# Substitutions in a nanobody designed against MJ0961

The target was the MCM-like protein MJ0961 of Methanocaldococcus jannaschii.

Target sequence: RNEELIETLNELGRKKNIIDILSNYLISQIKGYELVKKAIFLQQIKGAFKFLPDGTPLRRDSHILLITDPGIGKSTMLRRIARLFPQNAYASVTTATGGGLTAIVTREATEIGDGWVVKPGVFVRANEGTACIDELTVDKNVMKYILEAMESQTIHVNKGGINVKLPARCAVLAACNPKRGRFDRNLTVIEQIDIPAPLLSRFDLIFPLMDKPNRKSDEEIAEHILNTHIETATKDYKILGAIDIDGITVDEKLLKYYIIYARSCAYIEENQDLYLGEFDETKLIMPYLTDKAKKMIKKYYLEMRKLGEGDNPIPITARQLEAIIRIAEMHAKARLSDKVEDVDAEVAISIIDDCLKQVAYD

Starting nanobody, numbered sequentially along the chain: EVQLVESGGGVVQPGGSLRLSCAASGFTFSSYSLYWYRQAAGIERELIASIDTGGDTNYVDSVKGRFTISRDNSENTMYLQMNSLRAEDTGLYYCATDYYDFLTGSEYDYWGQGTLVTVSS

Here is the predicted structure of the unmutated complex.
């Protein structure tokens, strides 16, 4: 164990706004969209390992859908996340089959005969990671495989005497264009989503990204693109991607270490002995909800339920409550905290509320 | 109606070449794994080559390097290019296909009638 590395990671976690800084660094190729970048960064941290009384694990991953105008950079964001860790994976629906996303089952010849071989698809390869699915709406037949994988988080194969379950417990980061290829300002966002309700309901966060004409924003985007080209023309491309945070040089390697450190909750002292001995994930100490955070989340959920009682009800379910809790847990872990506090709840609520207002009320 | 029709079989001298074709209809060809089997007299049918939906191929050791399986999804046709043929390659060659529907758990297996390949001097 590198004591110097751990000390550096703990120092980073104490920085005010560390989550904002690291989320912008993670997706530095795109200017703006800070809330989207924060959500994607938190997605990589994952929620707490928790279990129901019967031993059933609770879902720790949040699923994100980006609905964008052309030219925003959705594919760039997805490919960036796919390259972040070996267990992250990328697929475009335009080139994928249902088998390529889930599992391919074929016969292969061996010296002693033939046998059935199961080849993992994208969702299985992304187990414990993130499946980045681009162009989600291009093929409706492929959508049904995506829905099944997200719903069951397992790929069940029962063929030729083979009866296996392949784990597919992954976060999904998906992207598509609006129904007509570009957002129409005369229509609500929900009217422009060409995704069946069962699949759409699997996404905790739905972000519409519109290409709005703005001269100041256009200048910032152009300057960012130009600066990127200047930096990539130098001999040491890897060094140019580093930033400085109060004397600490943060590069790709340190970012990855920080995410793993936060994800594993290794910053919690009680967990450090578990990683040295016989590991049992059920004994990991996770950040817990404080009374303040619990009350804040409950209050917001009840307010959302009350709005749904009117003439235009919002289909607000316990799923949204669970999503807020997961995001609050992700935020607490991302700042290396053993508690989910009111600040974490506030950010989680802010993210969910922004998504709902843009999709349902816009 | 599902149909798999093999063609290209015949008599060839040792060291020669043949190209087998399997024309398919009645199902969504691109979604199926495809196979060539052969059956020599008195021997059980043997899988010799496979190609999955992603284009990954596999061969039994006795044909590796000599035979090449390929698929053309636009023409709904699978091929087997057989080079450096030997007497032991003589037999009835079958195309076959299968599909496993992950959503339902259903299996679909289809076979052709076979085409005869004879390698003799």
């Amino acid at each position: 164990r590198n004591e110097e590395l751990i000390e550096t990671l703990n120092e980073l976690g104490r920085k005010k706004n560390i989550i904002d800084i690291l989320s912008n660094y993670l997706i530095s190729q795109i200017k703006g969209y800070e809330l989207v970048k924060k959500a994607i960064f938190l997605q990589q941290i994952k929620g707490a390992f928790k279990f129901l009384p019967d031993g059933t694990p609770l879902r720790r991953d949040s699923h994100i859908l980006l609905i964008t105008d052309p030219g925003i950079g959705k594919s760039t964001m997805l490919r960036r996340i796919a390259r972040l860790f070996p267990q992250n994976a990328y697929a475009s629906v335009t080139t994928a089959t249902g088998g390529g996303l889930t599992a391919i089952v074929t016969r292969e010849a061996t010296e002693i005969g033939d046998g059935w071989v199961v080849k993992p698809g994208v969702f299985v390869r992304a187990n414990e990671g993130t499946a980045c699915i681009d162009e989600l709406t291009v093929d409706k037949n492929v959508m049904k495989y995506i829905l099944e994988a997200m719903e069951s988080q397992t790929i069940h194969v029962n063929k030729g005497g083979i009866n296996v379950k392949l784990p597919a417990r992954c976060a999904v980061l998906a992207a598509c264009n609006p129904k007509r290829g570009r957002f129409d300002r005369n229509l609500t966002v929900i009217e422009q989503i060409d995704i069946p309700a069962p699949l759409l309901s699997r996404f905790d966060l739905i972000f519409p990204l519109m290409d709005k004409p703005n001269r100041k924003s256009d200048e910032e985007i152009a300057e960012h693109i130009l600066n990127t080209h200047i930096e990539t023309a130098t001999k040491d491309y890897k060094i140019l991607g580093a930033i400085d945070i109060d004397g600490i040089t943060v590069d790709e390697k340190l970012l990855k270490y920080y995410i793993i450190y936060a994800r594993s909750c290794a910053y919690i002292e009680e967990n450090q002995d578990l990683y040295l001995g016989e590991f049992d994930e059920t004994k990991l100490i996770m950040p817990y909800l404080t009374d303040k955070a619990k009350k804040m989340i409950k209050k917001y959920y009840l307010e959302m339920r009350k709005l749904g009682e009117g003439d235009n009800p919002i289909p607000i379910t316990a799923r949204q409550l669970e999503a807020i809790i997961r995001i609050a847990e992700m935020h607490a872990k991302a700042r290396l905290s053993d508690k989910v506090e009111d600040v974490d709840a506030e950010v989680a609520i802010s993210i969910i509320d922004d998504c709902l207002k843009q999709v349902a009320y816009d | 109606e599902v149909q798999l029709v093999e063609s290209g079989g015949g008599v060839v001298q040792p060291g020669g070449s043949l190209r087998l074709s399997c024309a398919a209809s009645g199902f969504t060809f691109s979604s199926y794994s495809l196979y060539w089997y052969r059956q020599a007299a008195g021997i059980e049918r043997e899988l010799i080559a496979s190609i999955d939906t992603g284009g990954d191929t596999n061969y039994v050791d006795s044909v590796k390097g000599r035979f090449t399986i390929s698929r053309d999804n636009s023409e709904n046709t699978m091929y087997l290019q057989m080079n450096s043929l030997r007497a032991e390659d003589t037999g009835l060659y079958y195309c076959a296909t299968d599909y496993y529907d992950f959503l339902t758990g259903s299996e679909y297996d289809y076979w052709g009638q076979g085409t005869l390949v004879t390698v003799s001097s």

All structures and binding outcomes described here were computed rather than measured.

## CDR1 and the base of CDR3

Round 1 combined S to T at position 33 with D to E at position 98. The binder's S33 had rested against target T106, while its D98 lay against target W116 and formed a salt bridge with target K159. With these substitutions, affinity was predicted to fall sharply, and the starting design remained the current lead. No reliable bound arrangement emerged, so there were no new contacts to explain the loss.

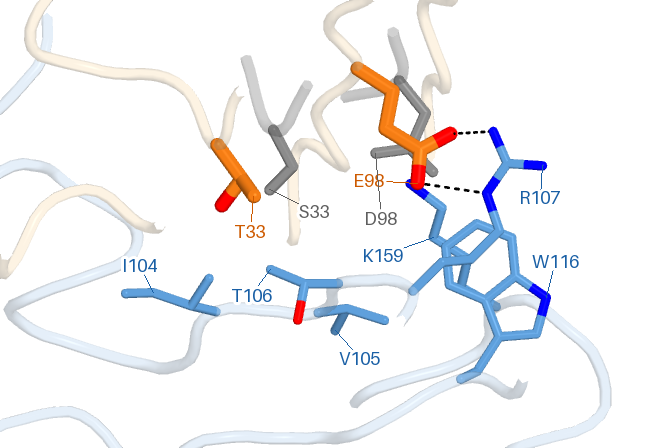
S to T at position 33 and D to E at position 98, with old side chains gray, new ones orange and target residues, including T106, W116 and K159, blue. These views use one predicted model apiece and draw its polar contacts as dashes; some don't hold up in repeat predictions, and the text doesn't count them.

Round 2 introduced S to D at position 31, S to T at position 33 and S to R at position 106. Of these serines, only S33 had a steady contact, with target T106. The combination seemed to help predicted binding and became the current lead. Binder T33 kept that contact, D31 grazed target T97, and R106 found no lasting partner, leaving the gain largely unexplained. Since threonine was tolerated here, the longer acid at position 98 was the likelier problem in round 1.

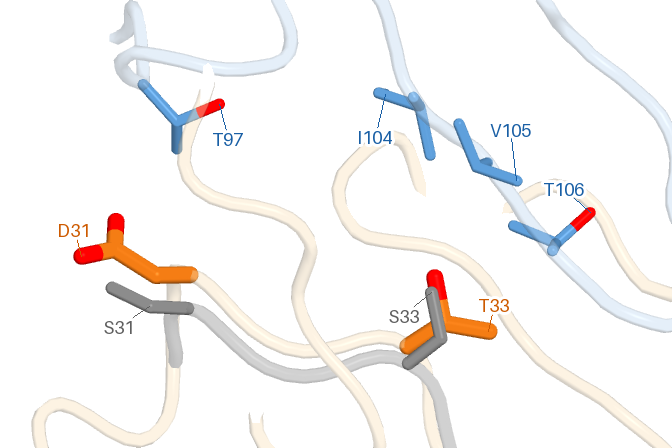
S to D at position 31 and S to T at position 33, beside target T97, I104 and T106.

## CDR3 and the interface margins

Round 3 paired F to W at position 102 with L to Y at position 103. Binder F102 had nestled against target T102, E148 and I155, and binder L103 against the target's helical residues K144, Y145 and E148. With both substitutions, modelled binding weakened, and the pair was dropped. The tryptophan added a hydrogen bond to target T102 and contact with target Y145, but the tyrosine lost target K144. Two enlarged neighbours may have fitted poorly against the helix.

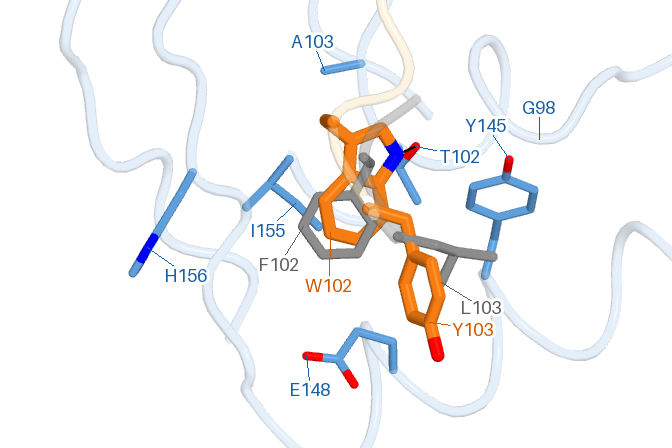
F to W at position 102 and L to Y at position 103, with target T102, Y145, E148 and I155.

Round 4 made D to K at framework position 61 and R to S at position 106, where neither old residue had steadily touched the target. This binder was predicted to be a far weaker hit than the current lead and was set aside. Neither replacement engaged the target, so direct contacts did not explain the result.

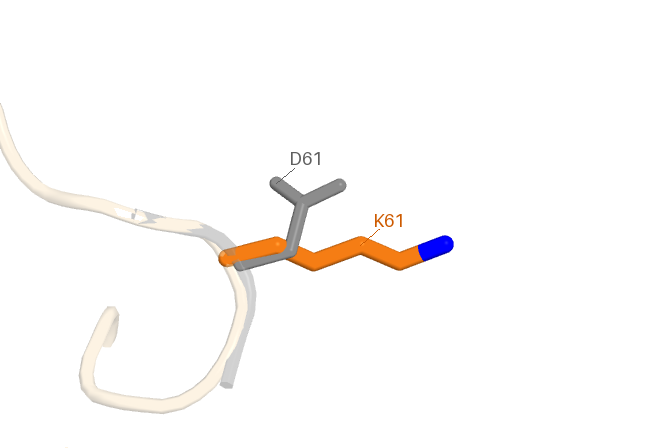
D to K at position 61, with no target residue near enough to be drawn.

Round 5 joined F to W at position 102 with R to S at position 106. The phenylalanine had touched target T102, E148 and I155, whereas the arginine had no regular partner. When both were applied, the association was expected to weaken, though with some doubt, and the current lead stood. The tryptophan again bonded to target T102 and reached target Y145. Removal of binder R106, shared with round 4, was a possible cause.

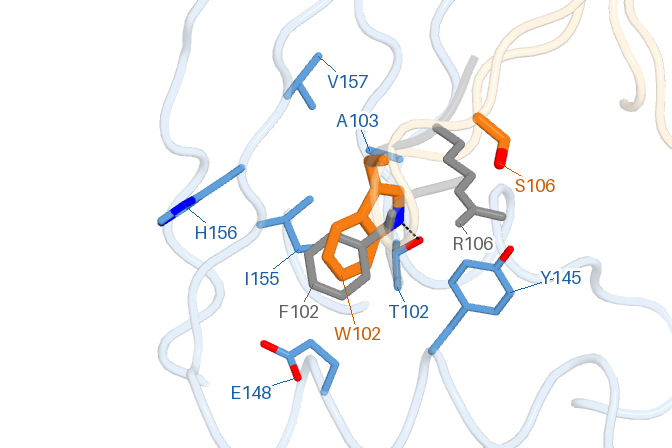
F to W at position 102 and R to S at position 106, with target T102, Y145 and I155.

Round 6 tested S to R at position 30 with D to K at position 61. Binder S30 had only brushed target T97, and binder D61 had no stable contact. So edited, the nanobody was predicted to bind about as strongly, and neither substitution was kept. The arginine formed a hydrogen bond to the backbone of target A96 and a salt bridge with target D139, while the lysine stayed unengaged. Shifts in CDR3, including lost contact between binder Y100 and target V105, may have offset these additions.

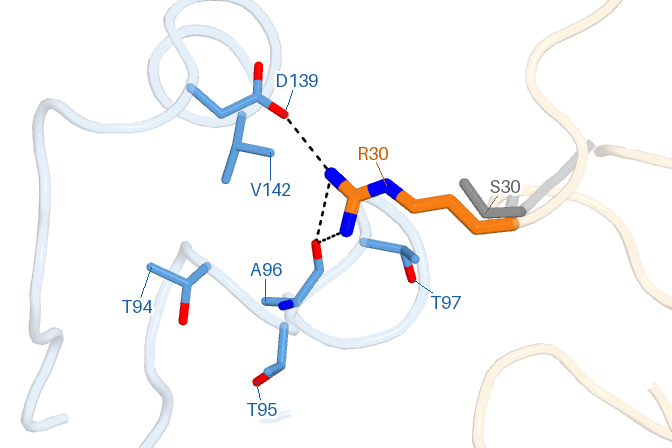
S to R at position 30, near target A96, T97 and D139.

## The aromatic residues of CDR3

Round 7 made F to W at position 102 alone, replacing the ring that lay against target T102, E148 and I155. Predicted affinity increased, and this variant became the current lead. The larger indole preserved those contacts, reached target Y145 and hydrogen-bonded to target T102, which a phenyl ring cannot do. These additions probably underlay the gain. Binder D101 also formed a salt bridge with target K144, and binder E107 replaced D98 as the charged partner of target K159. In hindsight, the accompanying substitutions at positions 103 and 106 were the likely liabilities in rounds 3 and 5.

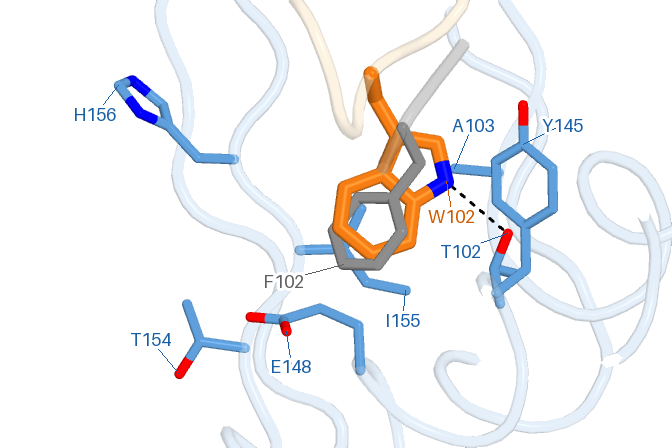
F to W at position 102, among target T102, Y145, E148 and I155.

Round 8 combined Y to W at position 100, W to F at position 102 and R to S at position 106. Binder Y100 had lain across target V105, V157, N158 and K159, bonding to the N158 backbone. Binder W102 had held the contacts just described, and R106 had no steady ones. With all three substitutions, computed binding weakened greatly, and the current lead was retained. The hydrogen bonds to target N158 and T102 both disappeared. Aromatic bulk apparently could not replace them, although no single substitution could be assigned the whole loss.

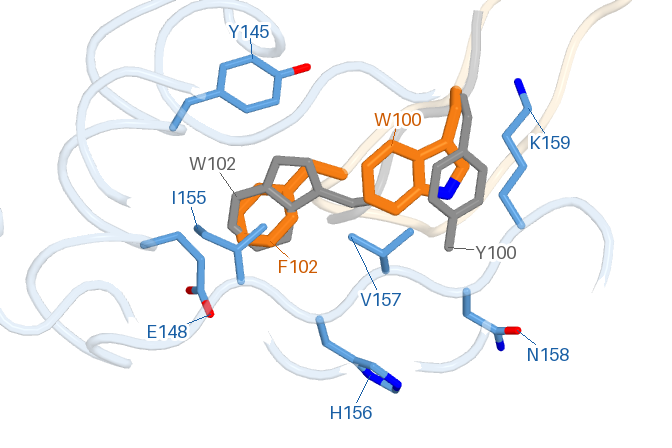
Y to W at position 100 and W to F at position 102, with target Y145, I155, V157 and N158.

## CDR1 and CDR2 along the target's loop and strand

Round 9 brought T to Q at position 33 and D to K at position 61. In the current lead, the threonine touched target T106 and the aspartate sat near the similarly charged target E111. The variant was a weaker predicted hit and was discarded. The lysine removed the like-charge pairing, and the glutamine reached target I104 and bonded to the backbone of target V105. However, binder D52 lost target I104 and binder W102 lost its hydrogen bond, costs that may have outweighed the gains.

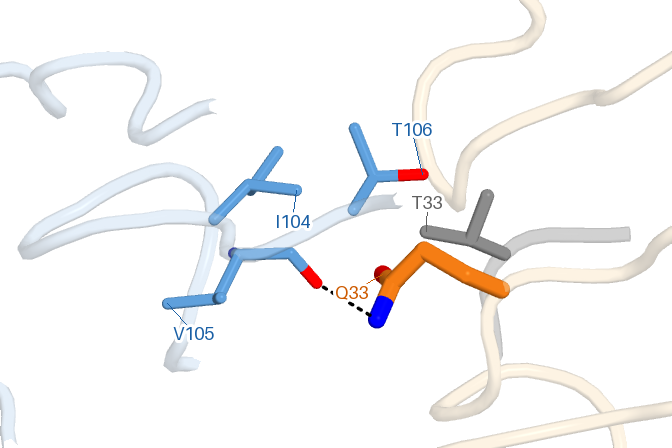
T to Q at position 33, beside target I104, V105 and T106.

Round 10 coupled S to R at position 30 with T to Q at position 33. The serine had skimmed target T97, and the threonine had met target T106. When these were applied, binding was expected to persist roughly unchanged, so the current lead stayed. The arginine and glutamine bonded to the backbones of target A96 and V105, respectively. A benefit from one may have cancelled a cost from the other.

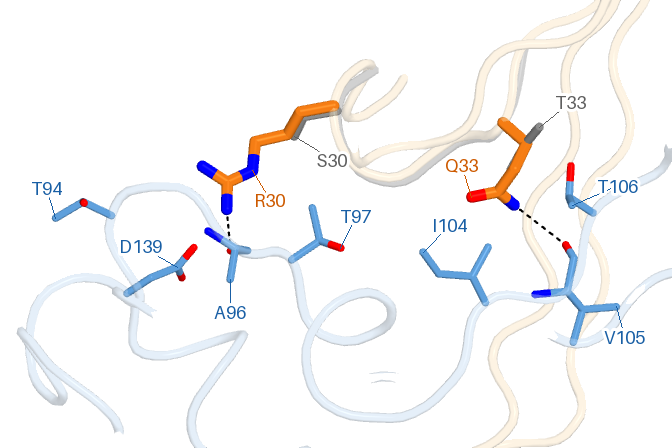
S to R at position 30 and T to Q at position 33, with target A96, I104, V105 and T106.

Round 11 isolated T to Q at position 33, where threonine had rested on target T106. Edited this way, the nanobody was predicted to bind less strongly, and the substitution was rejected. Glutamine again bonded to the target V105 backbone and touched target I104 and T106. As in rounds 9 and 10, binder D52 lost target I104, and here binder Y100 and L103 also lost target V157 and Y145, respectively. The longer side chain seemed to gain its hydrogen bond at the expense of the surrounding fit.

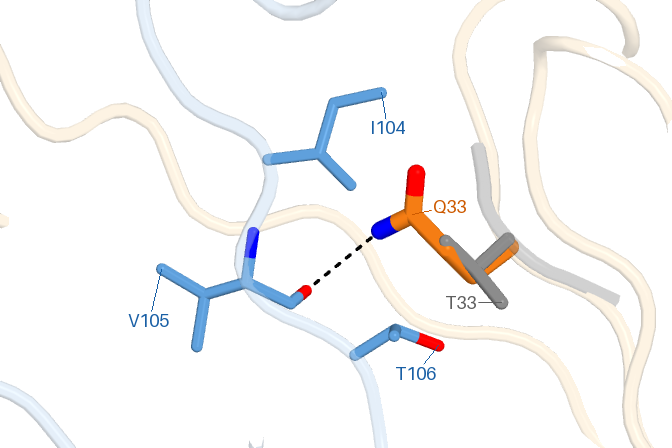
T to Q at position 33, alongside target residues I104 to T106.

Round 12 made T to I at position 53, a CDR2 residue that had leaned on target T97. With isoleucine there, predicted affinity decreased, and threonine was kept. The new side chain touched both target T97 and I104, while binder D101 exchanged its salt bridge with target K144 for contact with target Y145. A small polar residue may have suited the neighbouring target loop better, but the contacts gave no clear cause.

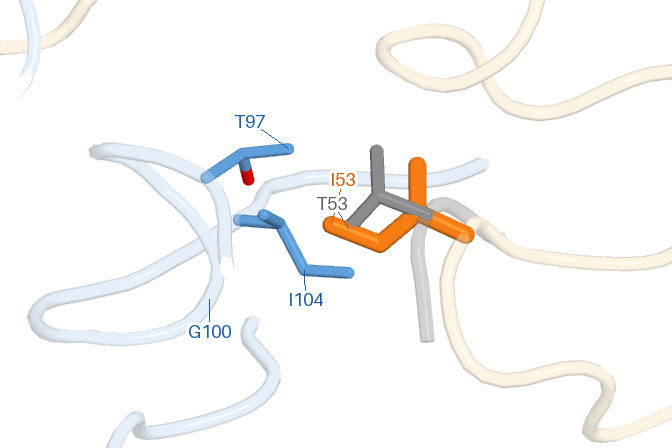
T to I at position 53, with target T97, G100 and I104.

Round 13 tested S to R at position 30 alone, where serine had made only glancing contact with target T97. The substitution seemed to help predicted binding slightly and entered the current lead. Arginine reached the backbone of target A96, without the salt bridge seen in round 6, and this hydrogen bond plausibly supplied the gain. Binder D101 changed partners just as in round 12, suggesting that this shift alone had not caused the earlier decline.

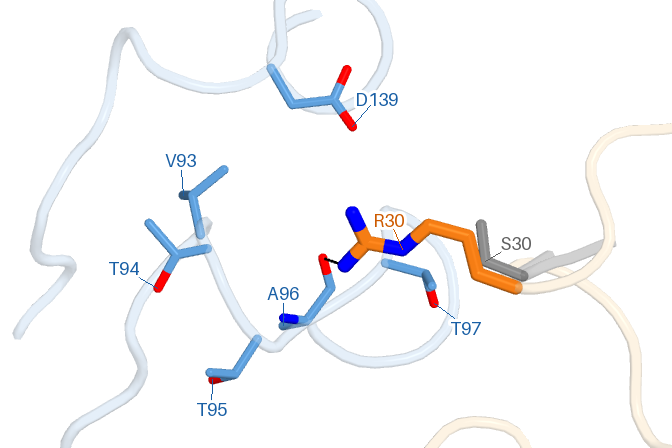
S to R at position 30, with target residues V93 to T97 and D139.

Round 14 introduced N to H at position 58, where asparagine had touched target E108 and bonded to the backbone of target A109. With histidine, modelled binding weakened severely, and the substitution was not kept. The ring preserved both interactions and also pressed against target A109, but binder D52, D101 and E107 lost interactions with target I104, Y145 and K159, respectively. Its bulk may have shifted how the whole nanobody sat.

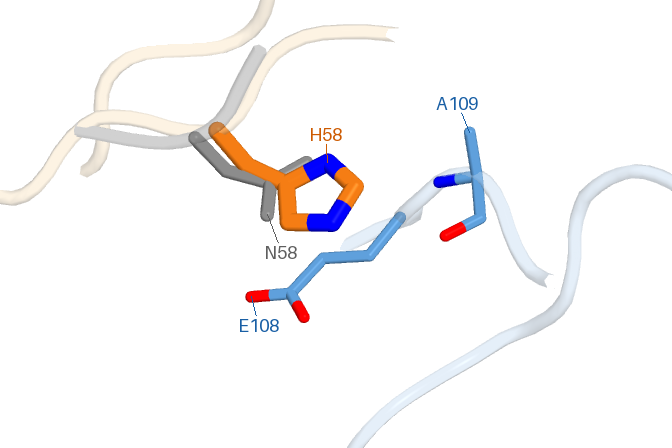
N to H at position 58, beside target E108 and A109.

## The interface as a whole

The best design was that of round 13, predicted to bind far better than the start, with a confidently modelled interface. It carried S to R at positions 30 and 106, S to D at position 31, S to T at position 33 and F to W at position 102.

Final sequence: EVQLVESGGGVVQPGGSLRLSCAASGFTFRDYTLYWYRQAAGIERELIASIDTGGDTNYVDSVKGRFTISRDNSENTMYLQMNSLRAEDTGLYYCATDYYDWLTGREYDYWGQGTLVTVSS

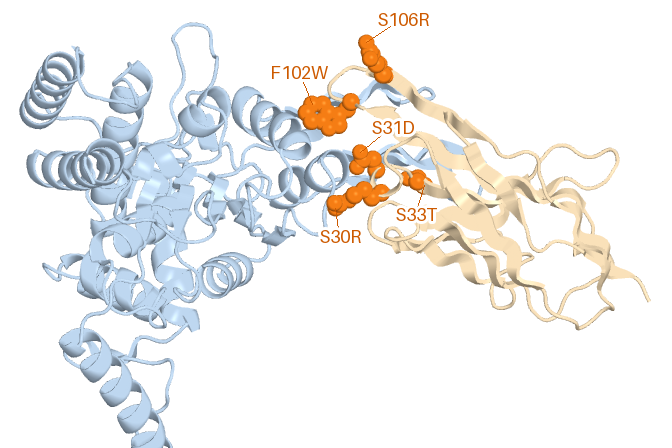
The final complex, with the target pale blue, the binder pale orange and side chains that differ from the start as orange spheres.

The predictions favored a CDR3 whose aromatic residues combined close packing with hydrogen bonding: tyrosine at 100 against the target strand around N158, and tryptophan at 102 among target T102, Y145, E148 and I155. Alongside these, they favored keeping leucine at 103 against the target helix and aspartate at 98 beside target W116, while binder E107 paired with target K159. Along the target strand from I104 to A109, compact polar residues were preferred, namely threonine at 33 and asparagine at 58. The binder's Y35, Y37, L47, D52 and V60 supported this region but were never varied. At the margins, arginine at 30 offered a small predicted gain, and arginine at 106 appeared worth keeping despite having no steady contact.

The predictions disfavored glutamine at 33, isoleucine at 53 and especially histidine at 58. Glutamate at 98, tryptophan at 100 and tyrosine at 103 were also suspect, though tested only in combinations, and lysine at 61 showed no benefit. Added local contacts often came with weaker predicted binding, so a larger side chain had to be judged by its effect on the whole interface.